# A minibinder interface with chemotaxis protein CheX

The target is chemotaxis protein CheX from Bacillaceae.

Target sequence: MSISIEERNRTVRDLLNGTFTSFKNVVPIKHEIKKPQLLGKSLHLQYGVLIGITGDIKGNLILSSNPGVFSSISEVMFGMSLDGDMLASFSGELGNMIAGCLSTIIVENGIKTDITSPTIMEGNTTLSGYEKAIQLTIVMDGTGEMDIFLLLD

Starting minibinder sequence: MKEDKADLLIKLLKLRYLIPKLPRKNIFSVFKIAYKIAKKYGLSDDEIKEIFKEIFKDYPEYRKEYKEIMRELFR

Predicted complex (target, then binder):
Amino acid sequence: MSISIEERNRTVRDLLNGTFTSFKNVVPIKHEIKKPQLLGKSLHLQYGVLIGITGDIKGNLILSSNPGVFSSISEVMFGMSLDGDMLASFSGELGNMIAGCLSTIIVENGIKTDITSPTIMEGNTTLSGYEKAIQLTIVMDGTGEMDIFLLLD
Amino acid sequence: MKEDKADLLIKLLKLRYLIPKLPRKNIFSVFKIAYKIAKKYGLSDDEIKEIFKEIFKDYPEYRKEYKEIMRELFR
């Protein structure tokens, strides 16, 4: 039997709210959030950080933008615009902080999860095989846009 | 290279300007990233400690955060 629509909608809301709160807690940049959108069967990205979510919920958290946006966030946080392997290291740790904070937040909603080590995705990448994907677009002052994808099994 | 390491040292010292802009709970995470980057560039723990000490020199009000950083990132 599938879980109820109300139960799934509440879980999605908790994840969305938790993701927003986590991003605000981790990234010291003023921002606006666009209306969340449901995605089709695939998504596309140029540069991203994938972190697996396991436990009560199975899926992935993906941070996605052009690498320039990740580099700009590193400039704000470190005083350095990172590139190459250092950018990948920063981006992975940024993903760890956001996903870890999300995991902590949703425990308060009765949702217990663990996160995996981050995977850096670079180049024109298409992802599929998820049941439901929600896009949260964050527009950061003076930095650019980042998409956060919640991929739910 | 030597020039890359010197540039990194200067950039790490600029974290002193970021501290008052961060939520206090995020300070540890920022310095964890700084530690990882510094190690990737070949800085020793002693070098990183001196950099972090210099950064927090102007911020006695952040002593709790400084102590946590020193305890957790350096054993």
């Amino acid at each position: 039997m599938s879980i109820s629509i109300e139960e799934r909608n509440r879980t999605v809301r908790d994840l969305l709210n938790g993701t927003f709160t986590s991003f605000k807690n981790v990234v010291p940049i003023k921002h606006e959030i666009k209306k969340p959108q449901l995605l089709g069967k695939s998504l596309h990205l140029q540069y991203g950080v994938l972190i697996g979510i396991t436990g009560d919920i199975k899926g992935n958290l993906i941070l996605s933008s052009n690498p320039g946006v990740f580099s700009s966030i590193s400039e704000v946080m470190f005083g350095m615009s990172l590139d190459g392997d250092m950018l990948a290291s920063f981006s992975g740790e940024l993903g760890n902080m956001i996903a870890g904070c999300l995991s902590t937040i949703i425990v308060e909603n009765g949702i217990k999860t663990d996160i995996t080590s981050p995977t850096i995705m670079e180049g024109n990448t298409t992802l599929s095989g998820y049941e439901k994907a929600i896009q949260l677009t964050i527009v950061m002052d003076g930095t650019g846009e980042m998409d956060i994808f919640l991929l739910l099994d | 290279m030597k020039e890359d390491k010197a540039d990194l040292l200067i950039k790490l010292l600029k974290l002193r300007y970021l501290i008052p802009k961060l939520p206090r709970k995020n300070i540890f995470s920022v310095f964890k990233i700084a530690y990882k980057i510094a190690k990737k560039y070949g800085l020793s723990d002693d070098e990183i400690k001196e950099i972090f000490k210099e950064i927090f020199k102007d911020y006695p009000e952040y002593r709790k955060e400084y102590k946590e950083i020193m305890r957790e990132l350096f054993r």

All structures and binding effects described here are predicted by computation, and none has been measured.

## The N-terminus and the middle of helix 2

With E3F in place, predicted binding rises. In the binder's N-terminal loop, E3 has no lasting contact with the target, whereas F3 lies against target M80, a flexible, nonpolar partner well suited to an aromatic ring. Farther away, binder P23 and K25 gain contacts with target N25 and C101, respectively. This variant becomes the parent, the design on which further mutations are made.

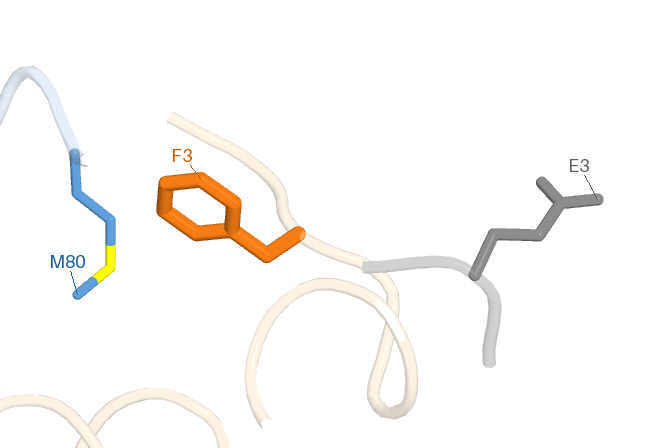
E3F beside target M80, with the old binder laid onto the new pose, the old side chain gray, the new one orange and target residues blue. Only one of the repeated predictions is pictured each time, with dashes for its possible hydrogen bonds; the text counts only contacts that most of the models share.

Introduced into this parent, K36V is a setback for predicted binding. K36, on binder helix 2, only grazes target M86, S89 and E93, yet the valine variant has no reliably modelled binding mode. A branched, nonpolar side chain may fit poorly beside the serine and glutamate. The lysine stays.

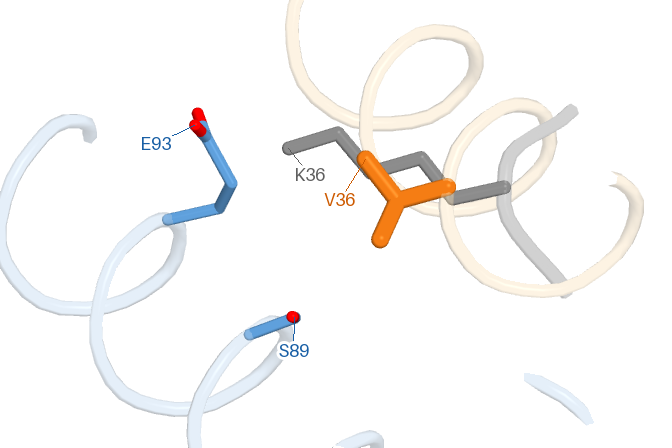
K36V with target S89 and E93.

The M1Q variant is predicted to bind about as tightly as the parent. Neither side chain holds a contact with the target from this end of the binder, and M1 is retained.

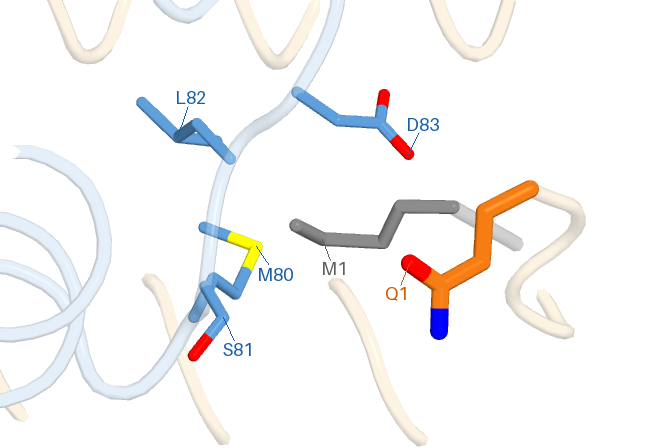
M1Q with target M80, S81, L82 and D83.

## Helix 1 and the surface around target F78

The computed verdict on L18S is that it destabilizes binding. L18, on binder helix 1, rests against target M77, and with serine the complex cannot be modelled with confidence. A small hydroxyl side chain probably cannot replace leucine's nonpolar cover of the methionine, so L18 remains.

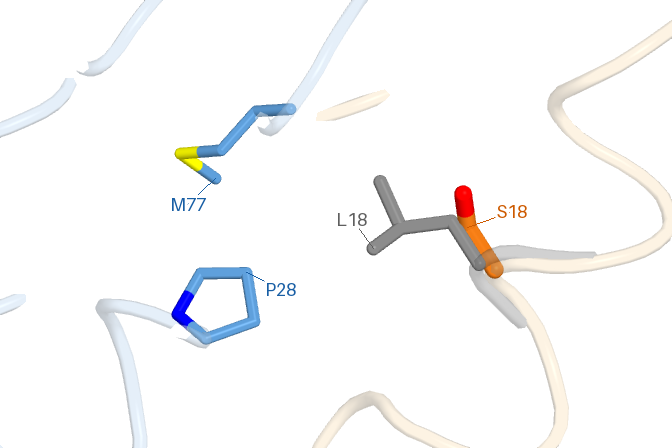
L18S with target P28 and M77, the variant laid onto the earlier design's pose.

It would seem that L15F leaves predicted affinity lower. One helical turn away, binder L15 meets target F78, while the variant has no dependable placement on the target. Both side chains are hydrophobic, which suggests that the larger, flatter ring is the wrong shape here. The mutation is dropped.

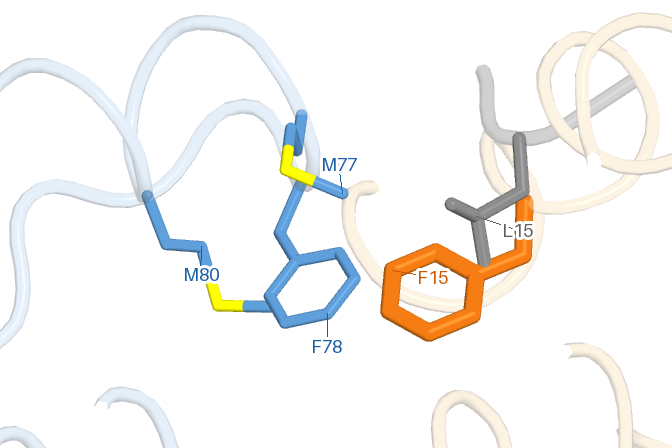
L15F with target M77, F78 and M80.

With L8Y+S29W+I33Y in place, predicted binding falls sharply. At the outset, binder L8 touches target M80, S29 touches M97, and I33 sits among F78, F90 and E93. The variant yields no trustworthy arrangement of the two proteins. Crowding by the aromatic rings is plausible, but no single mutation can be blamed, and none is kept.

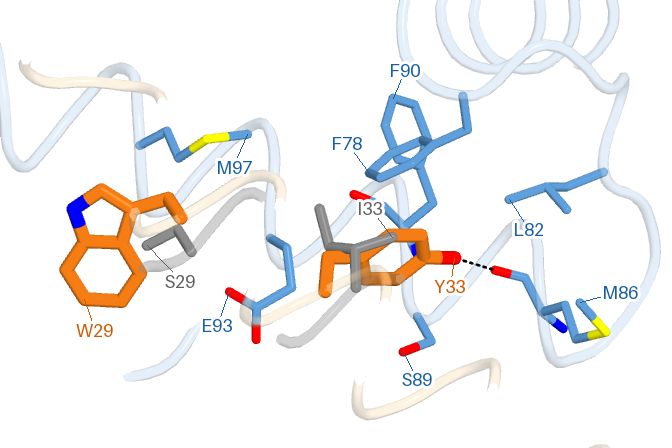
I33Y and S29W with target F78, L82, M86, S89, F90, E93 and M97.

## The two ends of the helix 2 contact face

Introduced into the parent, K36N is neutral for predicted binding. Asparagine brushes target M86 and S89 much as lysine does, without reaching E93. Together with K36V, this suggests that polarity matters more than positive charge at this edge. The parent keeps K36.

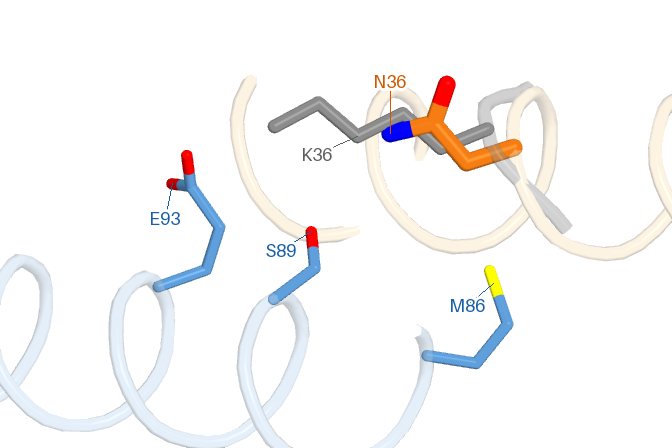
K36N with target M86, S89 and E93.

The K25V variant is predicted to bind more tightly than the parent. Near the start of binder helix 2, K25 leans on target C101, whereas V25 makes no persistent contact, so the contacts do not explain the gain. Removing a charge from beside a largely nonpolar surface may help. K25V is carried forward.

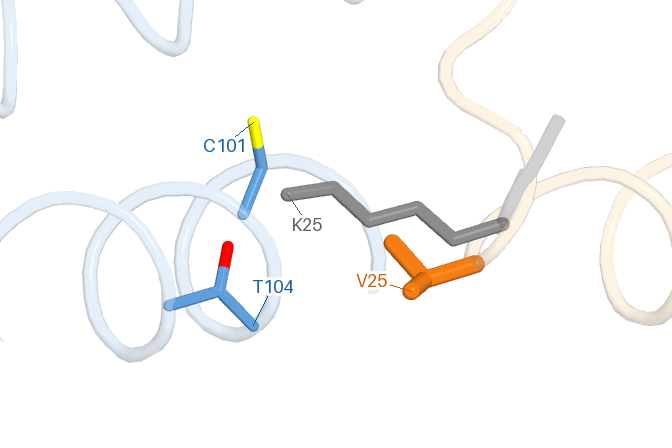
K25V with target C101 and T104.

N26A is computed to be strongly stabilizing for binding. Both asparagine and alanine lie against target M97, but with alanine the binder's V25 also reaches target C101, S29 reaches E93, and I33 reaches S89. A small, helix-favoring residue probably lets helix 2 settle closer, with no polar amide to bury against methionine. This variant is the new parent.

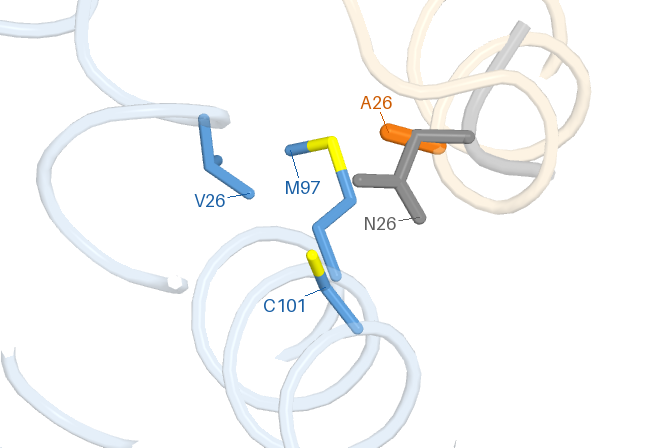
N26A with target V26, M97 and C101.

## Helix 2 against target F78 and F90

It would seem that I33E leaves predicted affinity far lower. The binder's glutamate keeps isoleucine's contacts with target F78, S89, F90 and E93, and adds hydrogen bonds to S89 and the F90 backbone, while binder K36 loses M86. Those bonds probably cannot repay the cost of burying a carboxylate between aromatic rings and near another acid. I33 stays.

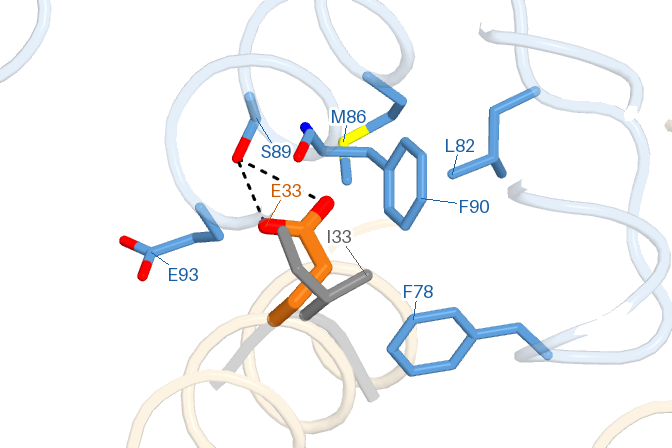
I33E with target F78, L82, M86, S89, F90 and E93.

With V30Y+K36L+I37G in place, predicted binding drops steeply. Binder Y30 keeps valine's contacts with target F78 and M97, and also reaches M77, hydrogen bonding to its backbone. L36 meets target M86 as lysine does. Glycine, however, scarcely touches the patch of target F78, M80, L82 and M86 that I37 covers.

Despite gains elsewhere, including a salt bridge from binder K40 to target D83, helix 1 loses packing at K11, L15 and L18. The emptied patch and a displaced helix are both plausible causes, but the mutations cannot be judged separately. All are discarded.

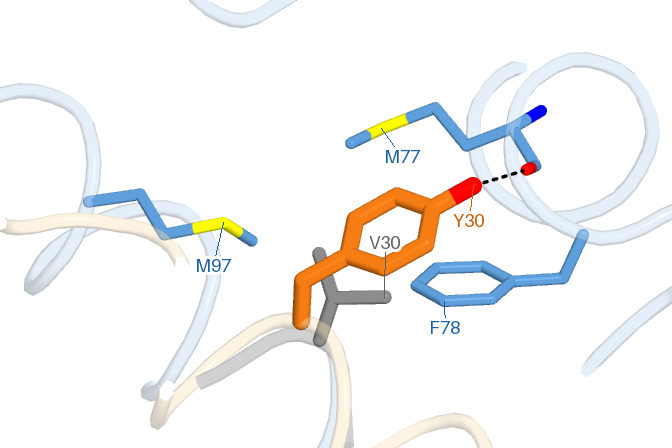
V30Y with target M77, F78 and M97.

Introduced alone, I37H is a major setback for predicted binding. Histidine still meets target F78, M80 and M86 but misses L82. Binder contacts shift elsewhere too: L18 moves from target M77 to F78, and K11 loses its hydrogen bond to the target G79 backbone. A polar, planar ring seems a poor substitute for isoleucine in this oily patch, and I37 is retained.

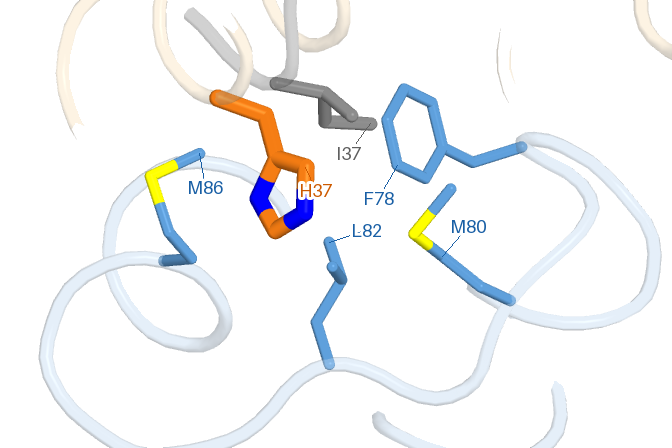
I37H with target F78, M80, L82 and M86.

## The loop between helices 1 and 2, and nearby packing

The P23K variant is predicted to bind far less tightly than the parent. Binder P23 nestles against target N25, V26 and C101, and lysine loses V26. Despite some new contacts, binder K11, L18 and I37 also lose their packing on target M80, M77 and M86, respectively. Proline may both fill this site and hold the loop in shape, and it stays.

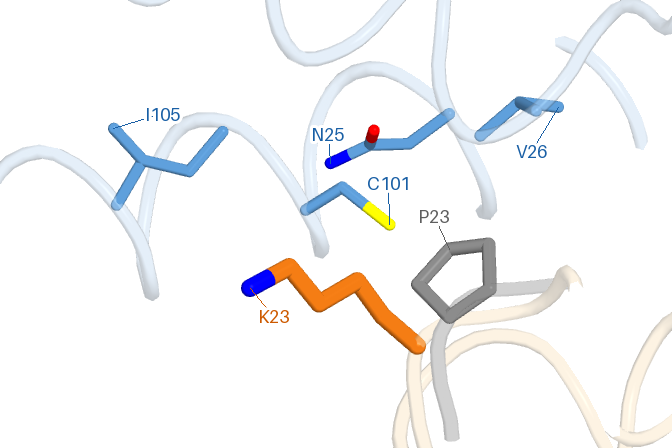
P23K with target N25, V26, C101 and I105.

K21R+L22F+I33A is computed to be strongly destabilizing for binding. Binder K21 and L22 only skim the target, whereas R21 hydrogen bonds to the backbone of target N25 and V27 and touches P28, and F22 packs against M77. On helix 2, A33 keeps target F78 and E93 but loses S89 and F90, while binder K36 and I37 lose M86. An underfilled site at position 33 could outweigh the new contacts, though this is not tested alone. The parent is unchanged.

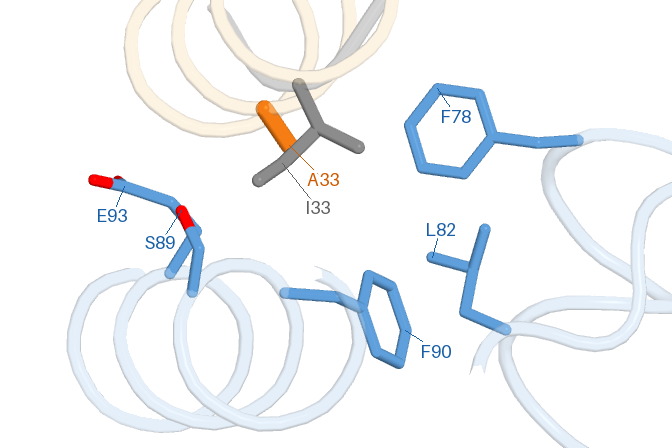
I33A with target F78, L82, S89, F90 and E93.

It would seem that L8V+I33V+K67N leaves predicted affinity higher. Binder V8, like L8, only grazes target M80, and position 67, on helix 4, has no regular target contact before or after. V33 gives up target S89 but keeps F78, F90 and E93, so valine appears large enough for this site. The contacts do not reveal the source of the gain, and all three mutations pass into the new parent.

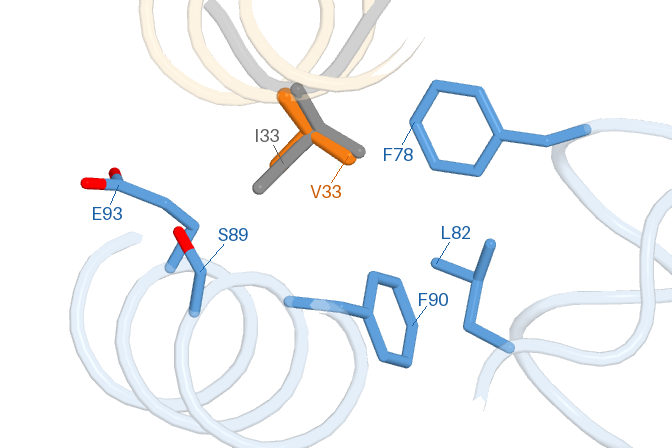
I33V with target F78, L82, S89, F90 and E93.

With V30L in place, predicted binding stays level. On binder helix 2, leucine contacts target F78 and M97 just as valine does. Binder K11, L18 and L22 pick up target G79, P28 and V26, respectively, without evident benefit. The site seems to accept either aliphatic residue, and V30 remains.

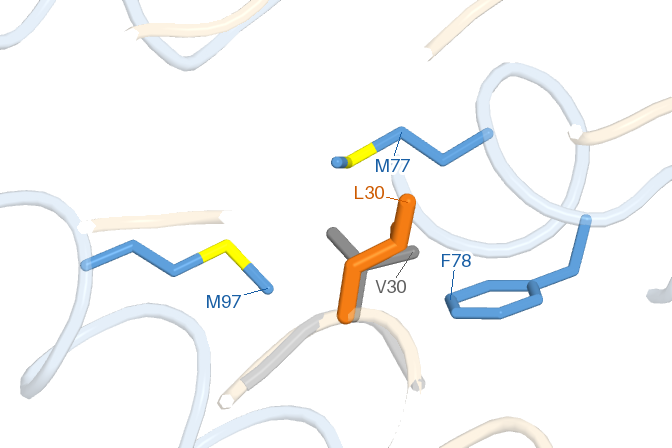
V30L with target M77, F78 and M97.

Introduced into this parent, P23A is a large setback for predicted binding. Alanine stays against target N25 and forms a backbone-to-backbone hydrogen bond with it, but loses V26 and C101. Binder S29 also loses target E93. Since both a long and a short replacement fare badly, proline's ring and constrained backbone are probably what count. P23 is kept.

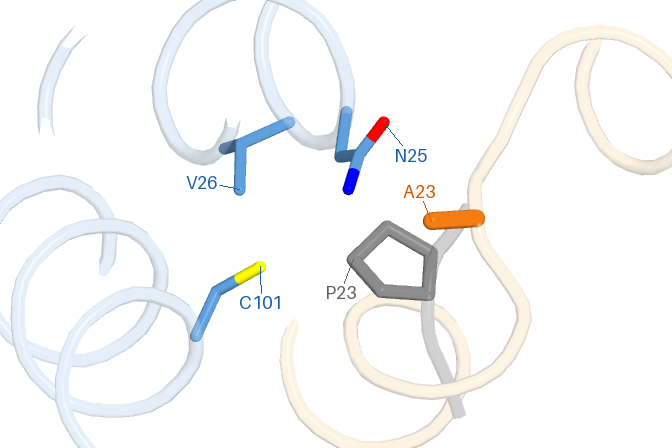
P23A with target N25, V26 and C101.

## The loop after helix 2

The L43F variant is predicted to bind about as tightly as the parent. Neither residue engages the target from this binder loop, and a new contact between binder K11 and target G79 makes little apparent difference. The mutation is not adopted.

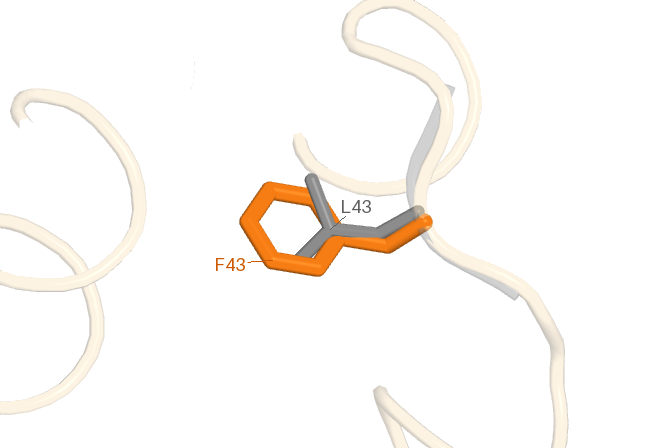
L43F, with no target residue close enough to be drawn.

## The assembled interface

The best design overall carries E3F+L8V+K25V+N26A+I33V+K67N. It is predicted to bind far better than the starting design, and its interface is modelled with confidence.

Final sequence: MKFDKADVLIKLLKLRYLIPKLPRVAIFSVFKVAYKIAKKYGLSDDEIKEIFKEIFKDYPEYRKEYNEIMRELFR

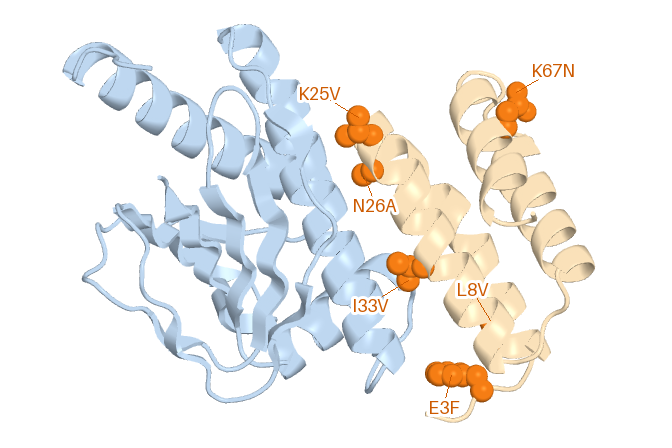
The final complex, with the target pale blue, the binder pale orange and side chains that differ from the start as orange spheres.

The predictions favor close, mostly aliphatic packing around target F78, supplied by binder L15, V30, V33 and I37, with L18 covering target M77. Position 30 accepts valine or leucine, and position 33 appears to suit valine or isoleucine. An aromatic residue is favored at binder position 3, where it joins M1, K11, I37 and Y41 around target M80.

At the other end of the site, the models favor proline at binder position 23 against target N25, V26 and C101, valine at 25 beside C101 and T104, and a small alanine at 26 against M97. Polar residues line the edge: binder S29 hydrogen bonds to target E93, K32 forms a salt bridge with it, and K36 hydrogen bonds to S89. Position 36 takes lysine or asparagine better than valine.

The predictions argue against replacing binder P23, placing an acid at 33, putting polar side chains at 18 or 37, or enlarging L15 to phenylalanine. In these models, added hydrogen bonds do not rescue a variant whose nonpolar fit is disturbed.